Side-chain swaps in a minibinder against a DUF6933 domain-containing protein

Target, from Burkholderiales bacterium JOSHI_001: MFAIRCTKKLLVRGNLVVNPAPSPTTTVLGDWYANVLIARPQHLVLCISEKTLLPVVVAAKDLKAFPLRLSEAVELMLTRIGVPAHLVHAEMREMSQSVFAKTESRKVLGSLNDFMFHLQDGCASDTSMSLGERAMQLANMPSGAIEFAFPSEQALSLFQAKQAIEAAQSAA

Starting binder, 71 residues: SDERFRQLAKRVLKEHKRQGSDVLTEQEIKFLQWMAETSLSFNAARQEHVAELGEKVMGIPAAQLAREALQ

The site centred on the target's loop residues Met141, Pro142, Phe148 and Phe150, a largely nonpolar patch with polar neighbours. The binder met it with helix 2, helix 3 and the loop between them. All structures and binding effects here were computed, and none has been tested experimentally.

1. Under p.Arg46Phe, the interface was predicted to be neither stronger nor weaker. Arg46, on binder helix 3, had formed a salt bridge with target Asp114, touched Met141 and hydrogen-bonded to the Pro142 backbone. Phenylalanine instead lay against Pro142 and Phe148, apparently offsetting the lost polar bonds. Arg46 stayed.

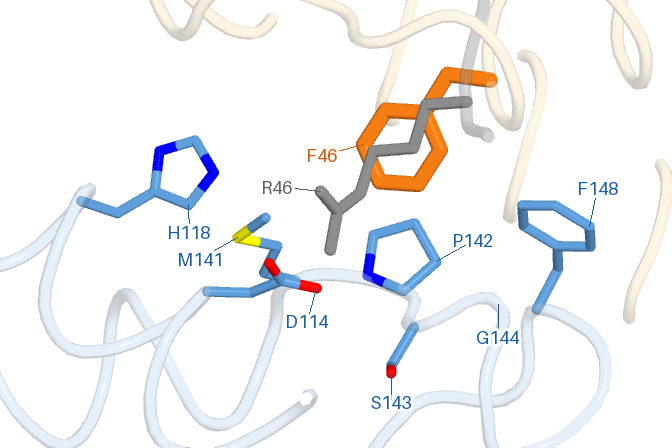
The p.Arg46Phe swap near target Asp114, Met141, Pro142 and Phe148, with the old side chain gray, the new one orange and target residues blue. Dashes in these pictures mark polar contacts in a single prediction; only those that persist from model to model count as bonds in the text.

2. Applied to the starting binder, p.Arg46Trp was predicted to benefit binding. Tryptophan gave up the salt bridge but covered target His118, Met141, Pro142 and Phe148 while keeping the Pro142 backbone bond. Unlike phenylalanine, it offers both a ring and an NH donor, which probably suited this spot. It became the best design so far.

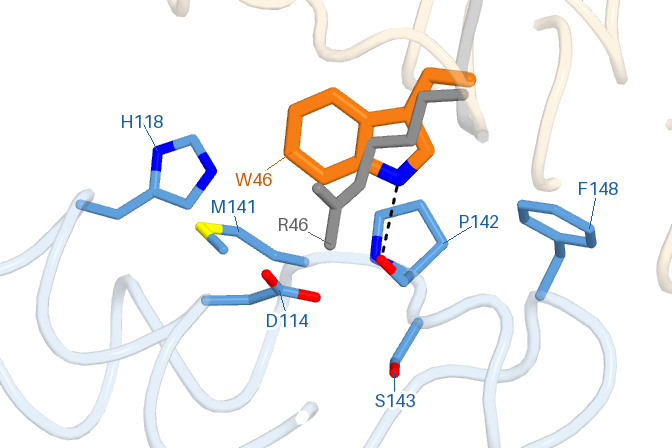
The p.Arg46Trp swap beside target His118, Met141, Pro142 and Phe148.

3. With p.Phe31Leu/p.Leu40Lys, the complex was expected to form far less readily. Phe31, on binder helix 2, had rested on target Pro142 and Phe148, and Leu40, in the binder's loop, on Met141. The variant could not be placed reliably and was dropped. Losing a ring or bringing charge to a greasy surface could each have been responsible.

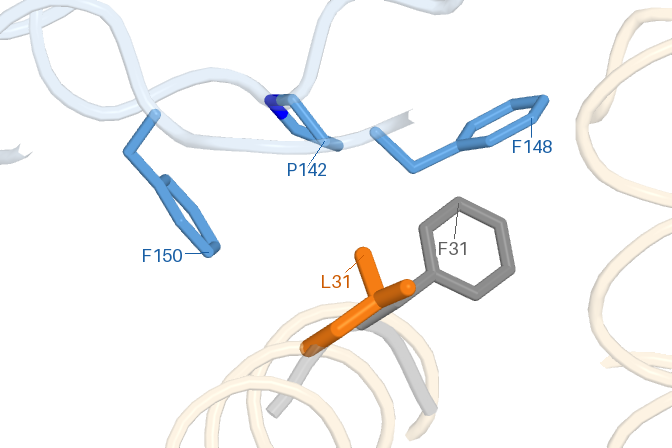
The p.Phe31Leu swap near target Pro142, Phe148 and Phe150.

4. Once p.Trp34Asn/p.His49Val was introduced, the binder was predicted to hold far more loosely. Trp34, on binder helix 2, had spanned target Met141, Pro142 and Phe150 and bonded to the Asn140 backbone, while His49, on helix 3, had touched Phe148. No dependable binding arrangement emerged, perhaps because both replacements were smaller. Neither was kept.

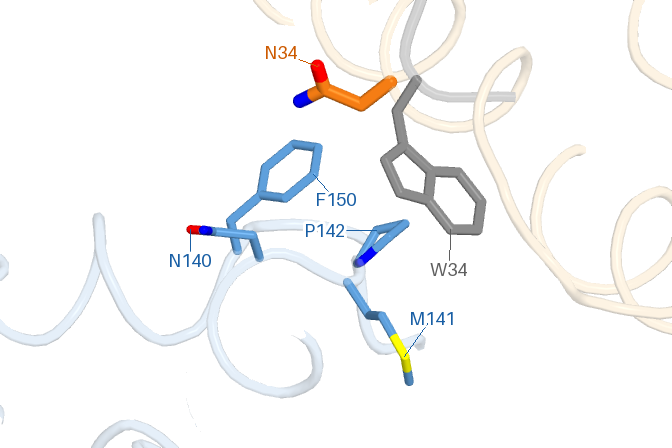
The p.Trp34Asn swap, laid onto the earlier design's pose, near target Asn140, Met141, Pro142 and Phe150.

5. The p.Trp46His/p.Ala66Tyr mutant was expected to bind more avidly than the best design so far. Histidine, another ring with an NH donor, kept only the Met141 contact and Pro142 backbone bond. Meanwhile, binder Ser39 gained a hydrogen bond to target Gln137, Leu40 settled against Gln137, and Ser41 made a backbone hydrogen bond with His118. The smaller ring may have let this loop approach. Position 66, on helix 4, had no lasting target contact either way, but the credit could not be divided. Both swaps were carried forward.

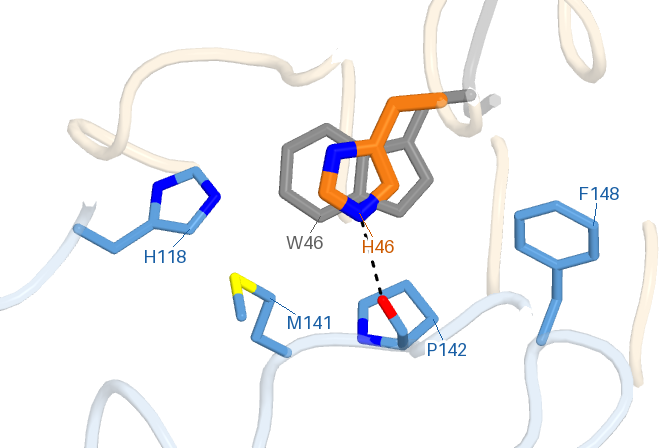
The p.Trp46His swap beside target His118, Met141, Pro142 and Phe148.

6. Next to the best design so far, p.Trp34Arg was predicted to bind worse. Arginine preserved the bond to target Asn140 and the contacts with Pro142 and Phe150, but left Met141. Binder Met35 picked up Met141 and Pro142, and Gln27 bonded to the Phe148 backbone, yet these seemingly could not replace a broad, flat ring. Trp34 stayed.

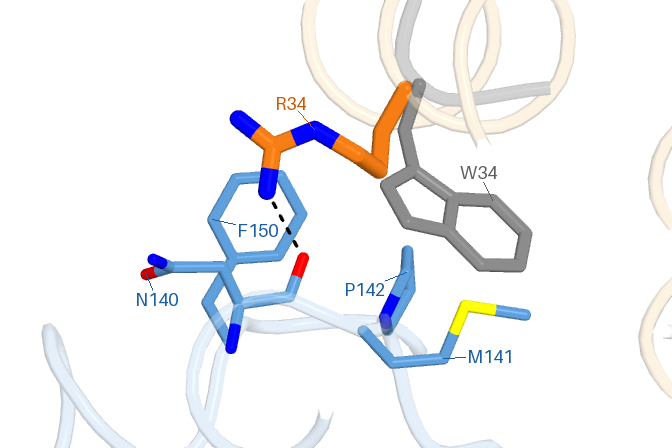
The p.Trp34Arg swap among target Asn140, Met141, Pro142 and Phe150.

7. Under p.Trp34Met, the modelled interface became far weaker. Methionine still reached target Pro142 and Phe150 but lost both Met141 and the Asn140 bond, although binder Met35 and Thr38 filled in at Met141. Lacking a donor as well as a ring may explain why it fared worse than arginine. The swap was discarded.

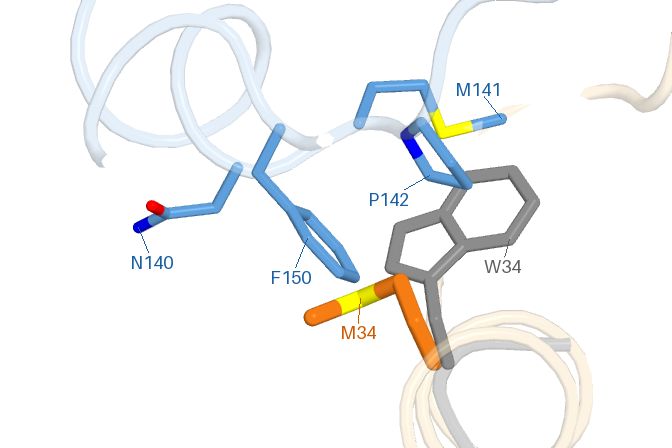
The p.Trp34Met swap among target Asn140, Met141, Pro142 and Phe150.

8. Applied to the best design so far, p.Asn43Asp was predicted to help binding. Asn43, in the binder's loop, had only grazed target Asp114 and His118. Aspartate sat against His118 and hydrogen-bonded to it, plausibly because a carboxylate is a stronger acceptor than an amide. Binder His46 also reached Phe148. This swap was kept.

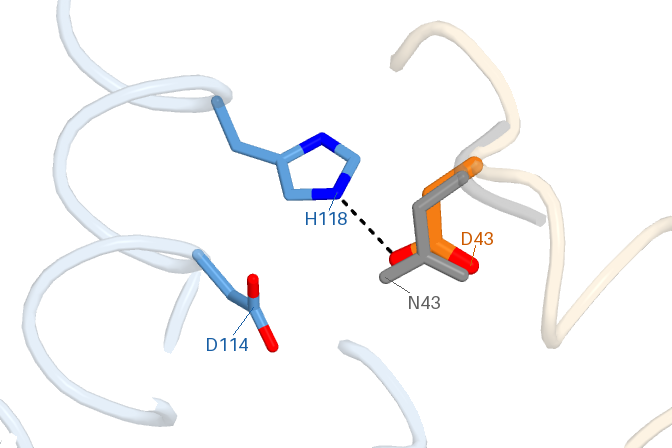
The p.Asn43Asp swap near target Asp114 and His118.

9. With p.Ser39Leu, the complex was expected to form far less readily. The serine in the binder's loop had hydrogen-bonded to target Gln137, whereas leucine found no stable partner. The binder shifted on the target, and Trp34 lost its Asn140 bond. A bulky side chain without a hydroxyl apparently did not suit this polar edge, so Ser39 stayed.

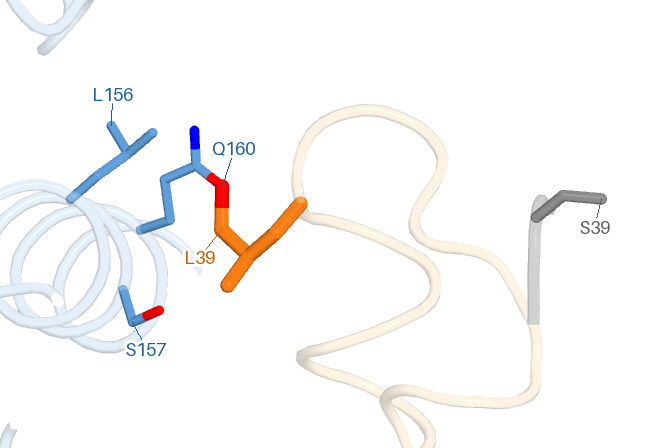
The p.Ser39Leu swap, with the old binder laid onto the new pose, near target Leu156, Ser157 and Gln160.

10. Once p.Asp2Thr/p.Val12Ile was introduced, the binder was predicted to bind much as before. Both positions lay on binder helix 1 and made no sustained contact with the target, before or after. Neither swap was retained.

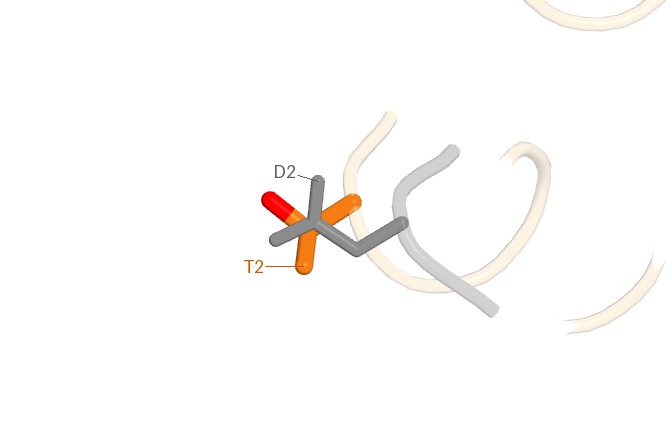
The p.Asp2Thr swap, with no target residue close enough to draw.

11. The p.Asp2Thr mutant was expected to bind about as avidly as the best design so far. Binder position 2 again stayed clear of the target. The bond from Trp34 to target Asn140 disappeared without evident cost, a distant change that the contacts did not explain. Asp2 stayed.

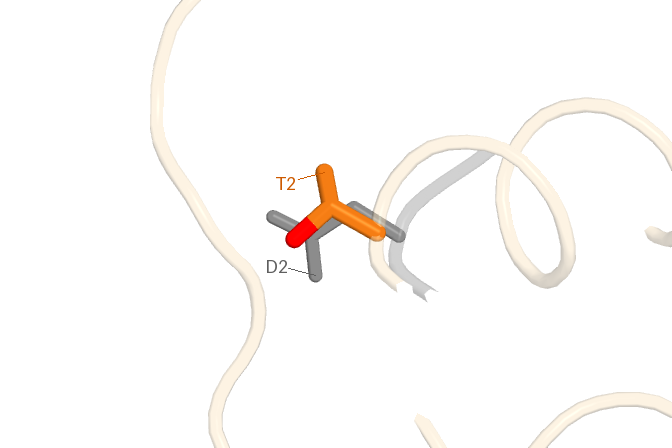
The p.Asp2Thr swap alone, with no target residue within drawing range.

12. Next to the best design so far, p.Gln27Leu/p.Asp43His was predicted to bind worse. Gln27, on binder helix 2, had bonded to the target's Glu147 backbone and touched Ala149; leucine only lay against Ala149 and Phe150. His43 touched target Asp114 and His118 without aspartate's hydrogen bond, and Trp34's Asn140 bond also lapsed. Trading polar bonds for simple contact probably hurt, though neither swap was tested alone. Both were dropped.

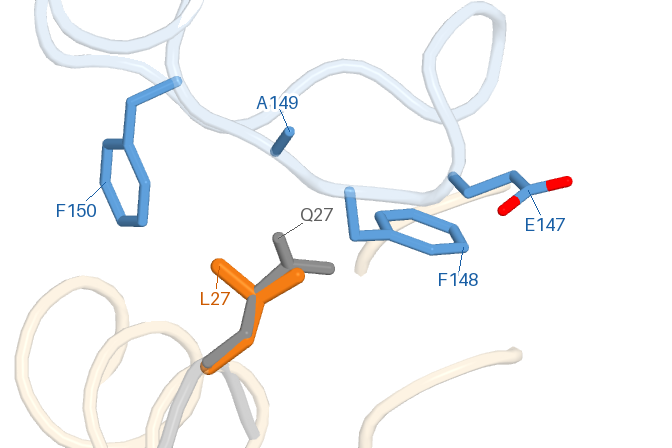
The p.Gln27Leu swap beside target Glu147, Phe148, Ala149 and Phe150.

13. Under p.Gln27Arg/p.Ala45Val, the interface was predicted to weaken. Arginine kept glutamine's contacts and added target Phe148. Valine, on binder helix 3, touched Phe148 as alanine had, but His46 lost its hold on that ring. Crowding around Phe148 was a possible cause, attributable to either swap. Neither was kept.

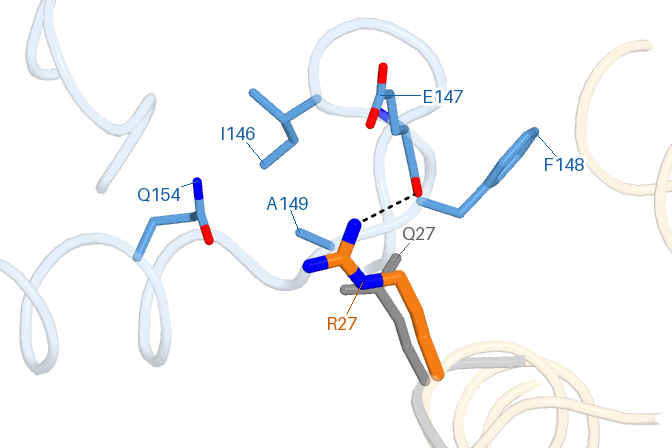
The p.Gln27Arg swap beside target Glu147, Phe148 and Ala149.

14. Applied to the best design so far, p.Ala69Val was predicted to be roughly neutral for binding. Neither side chain, on binder helix 4, engaged the target steadily. Trp34's bond to target Asn140 again vanished with little consequence, suggesting that it was marginal. Ala69 stayed.

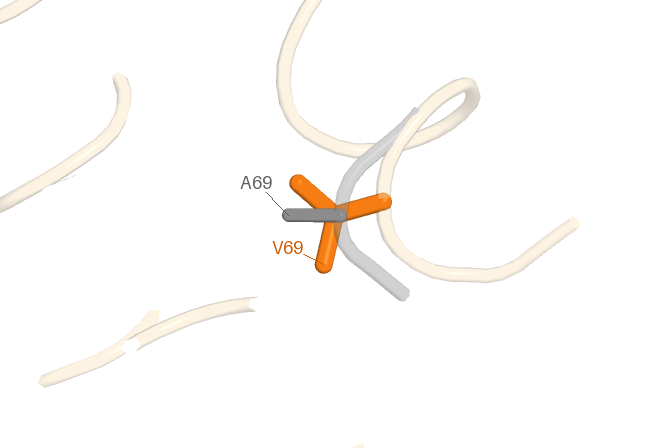
The p.Ala69Val swap, with no target residue near enough to show.

15. With p.Trp34Phe/p.His49Ile, the complex was expected to form far less readily. The swaps put a smaller ring where binder Trp34 had covered target Met141, Pro142 and Phe150, and a branched chain where His49 had met Phe148. The variant's position on the target was too uncertain to read new contacts or separate the effects, and it was discarded.

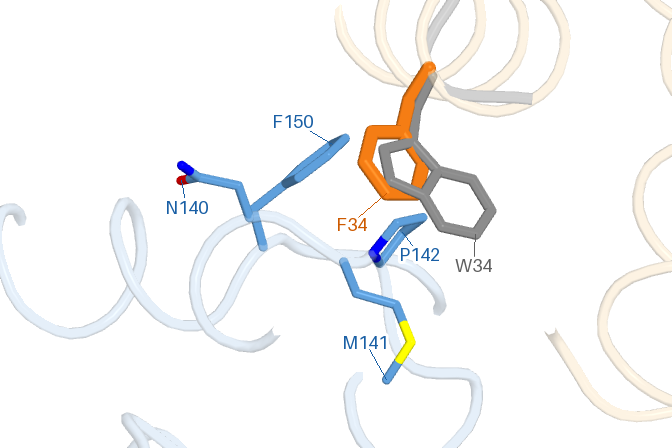
The p.Trp34Phe swap, laid onto the earlier design's pose, near target Asn140, Met141, Pro142 and Phe150.

The overall best design came from trial 8 and carried p.Asn43Asp/p.Arg46His/p.Ala66Tyr. It was predicted to bind far better than the start, with a confidently modelled interface.

Final binder: SDERFRQLAKRVLKEHKRQGSDVLTEQEIKFLQWMAETSLSFDAAHQEHVAELGEKVMGIPAAQLYREALQ

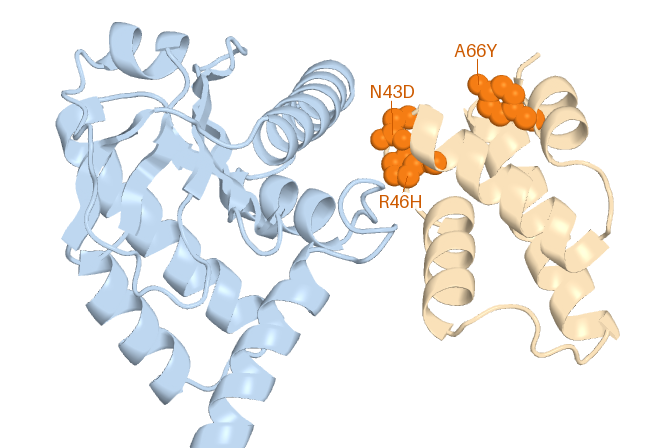
The final complex, with the target pale blue, the binder pale orange and side chains that differ from the start as orange spheres.

The predictions favored covering the target's nonpolar patch with rings. Binder Trp34 had the clearest support, since every variant replacing it fared worse. Position 46 did best with a ring able to bond to the Pro142 backbone, and did not need a salt bridge. Phe31, Leu40, Ala45 and His49 completed the cover, though they were changed only in pairs.

Around the rim, the predictions favored polar partners: binder Ser39 for target Gln137, Asp43 for His118 and, less certainly, Gln27 for the Glu147 backbone. Binder Lys30 and Ser41, which paired with target Glu153 and Asp121 in the final model, were never varied. The changes to avoid were replacing Trp34, putting a bulky nonpolar residue at 39 and, possibly, crowding target Phe148.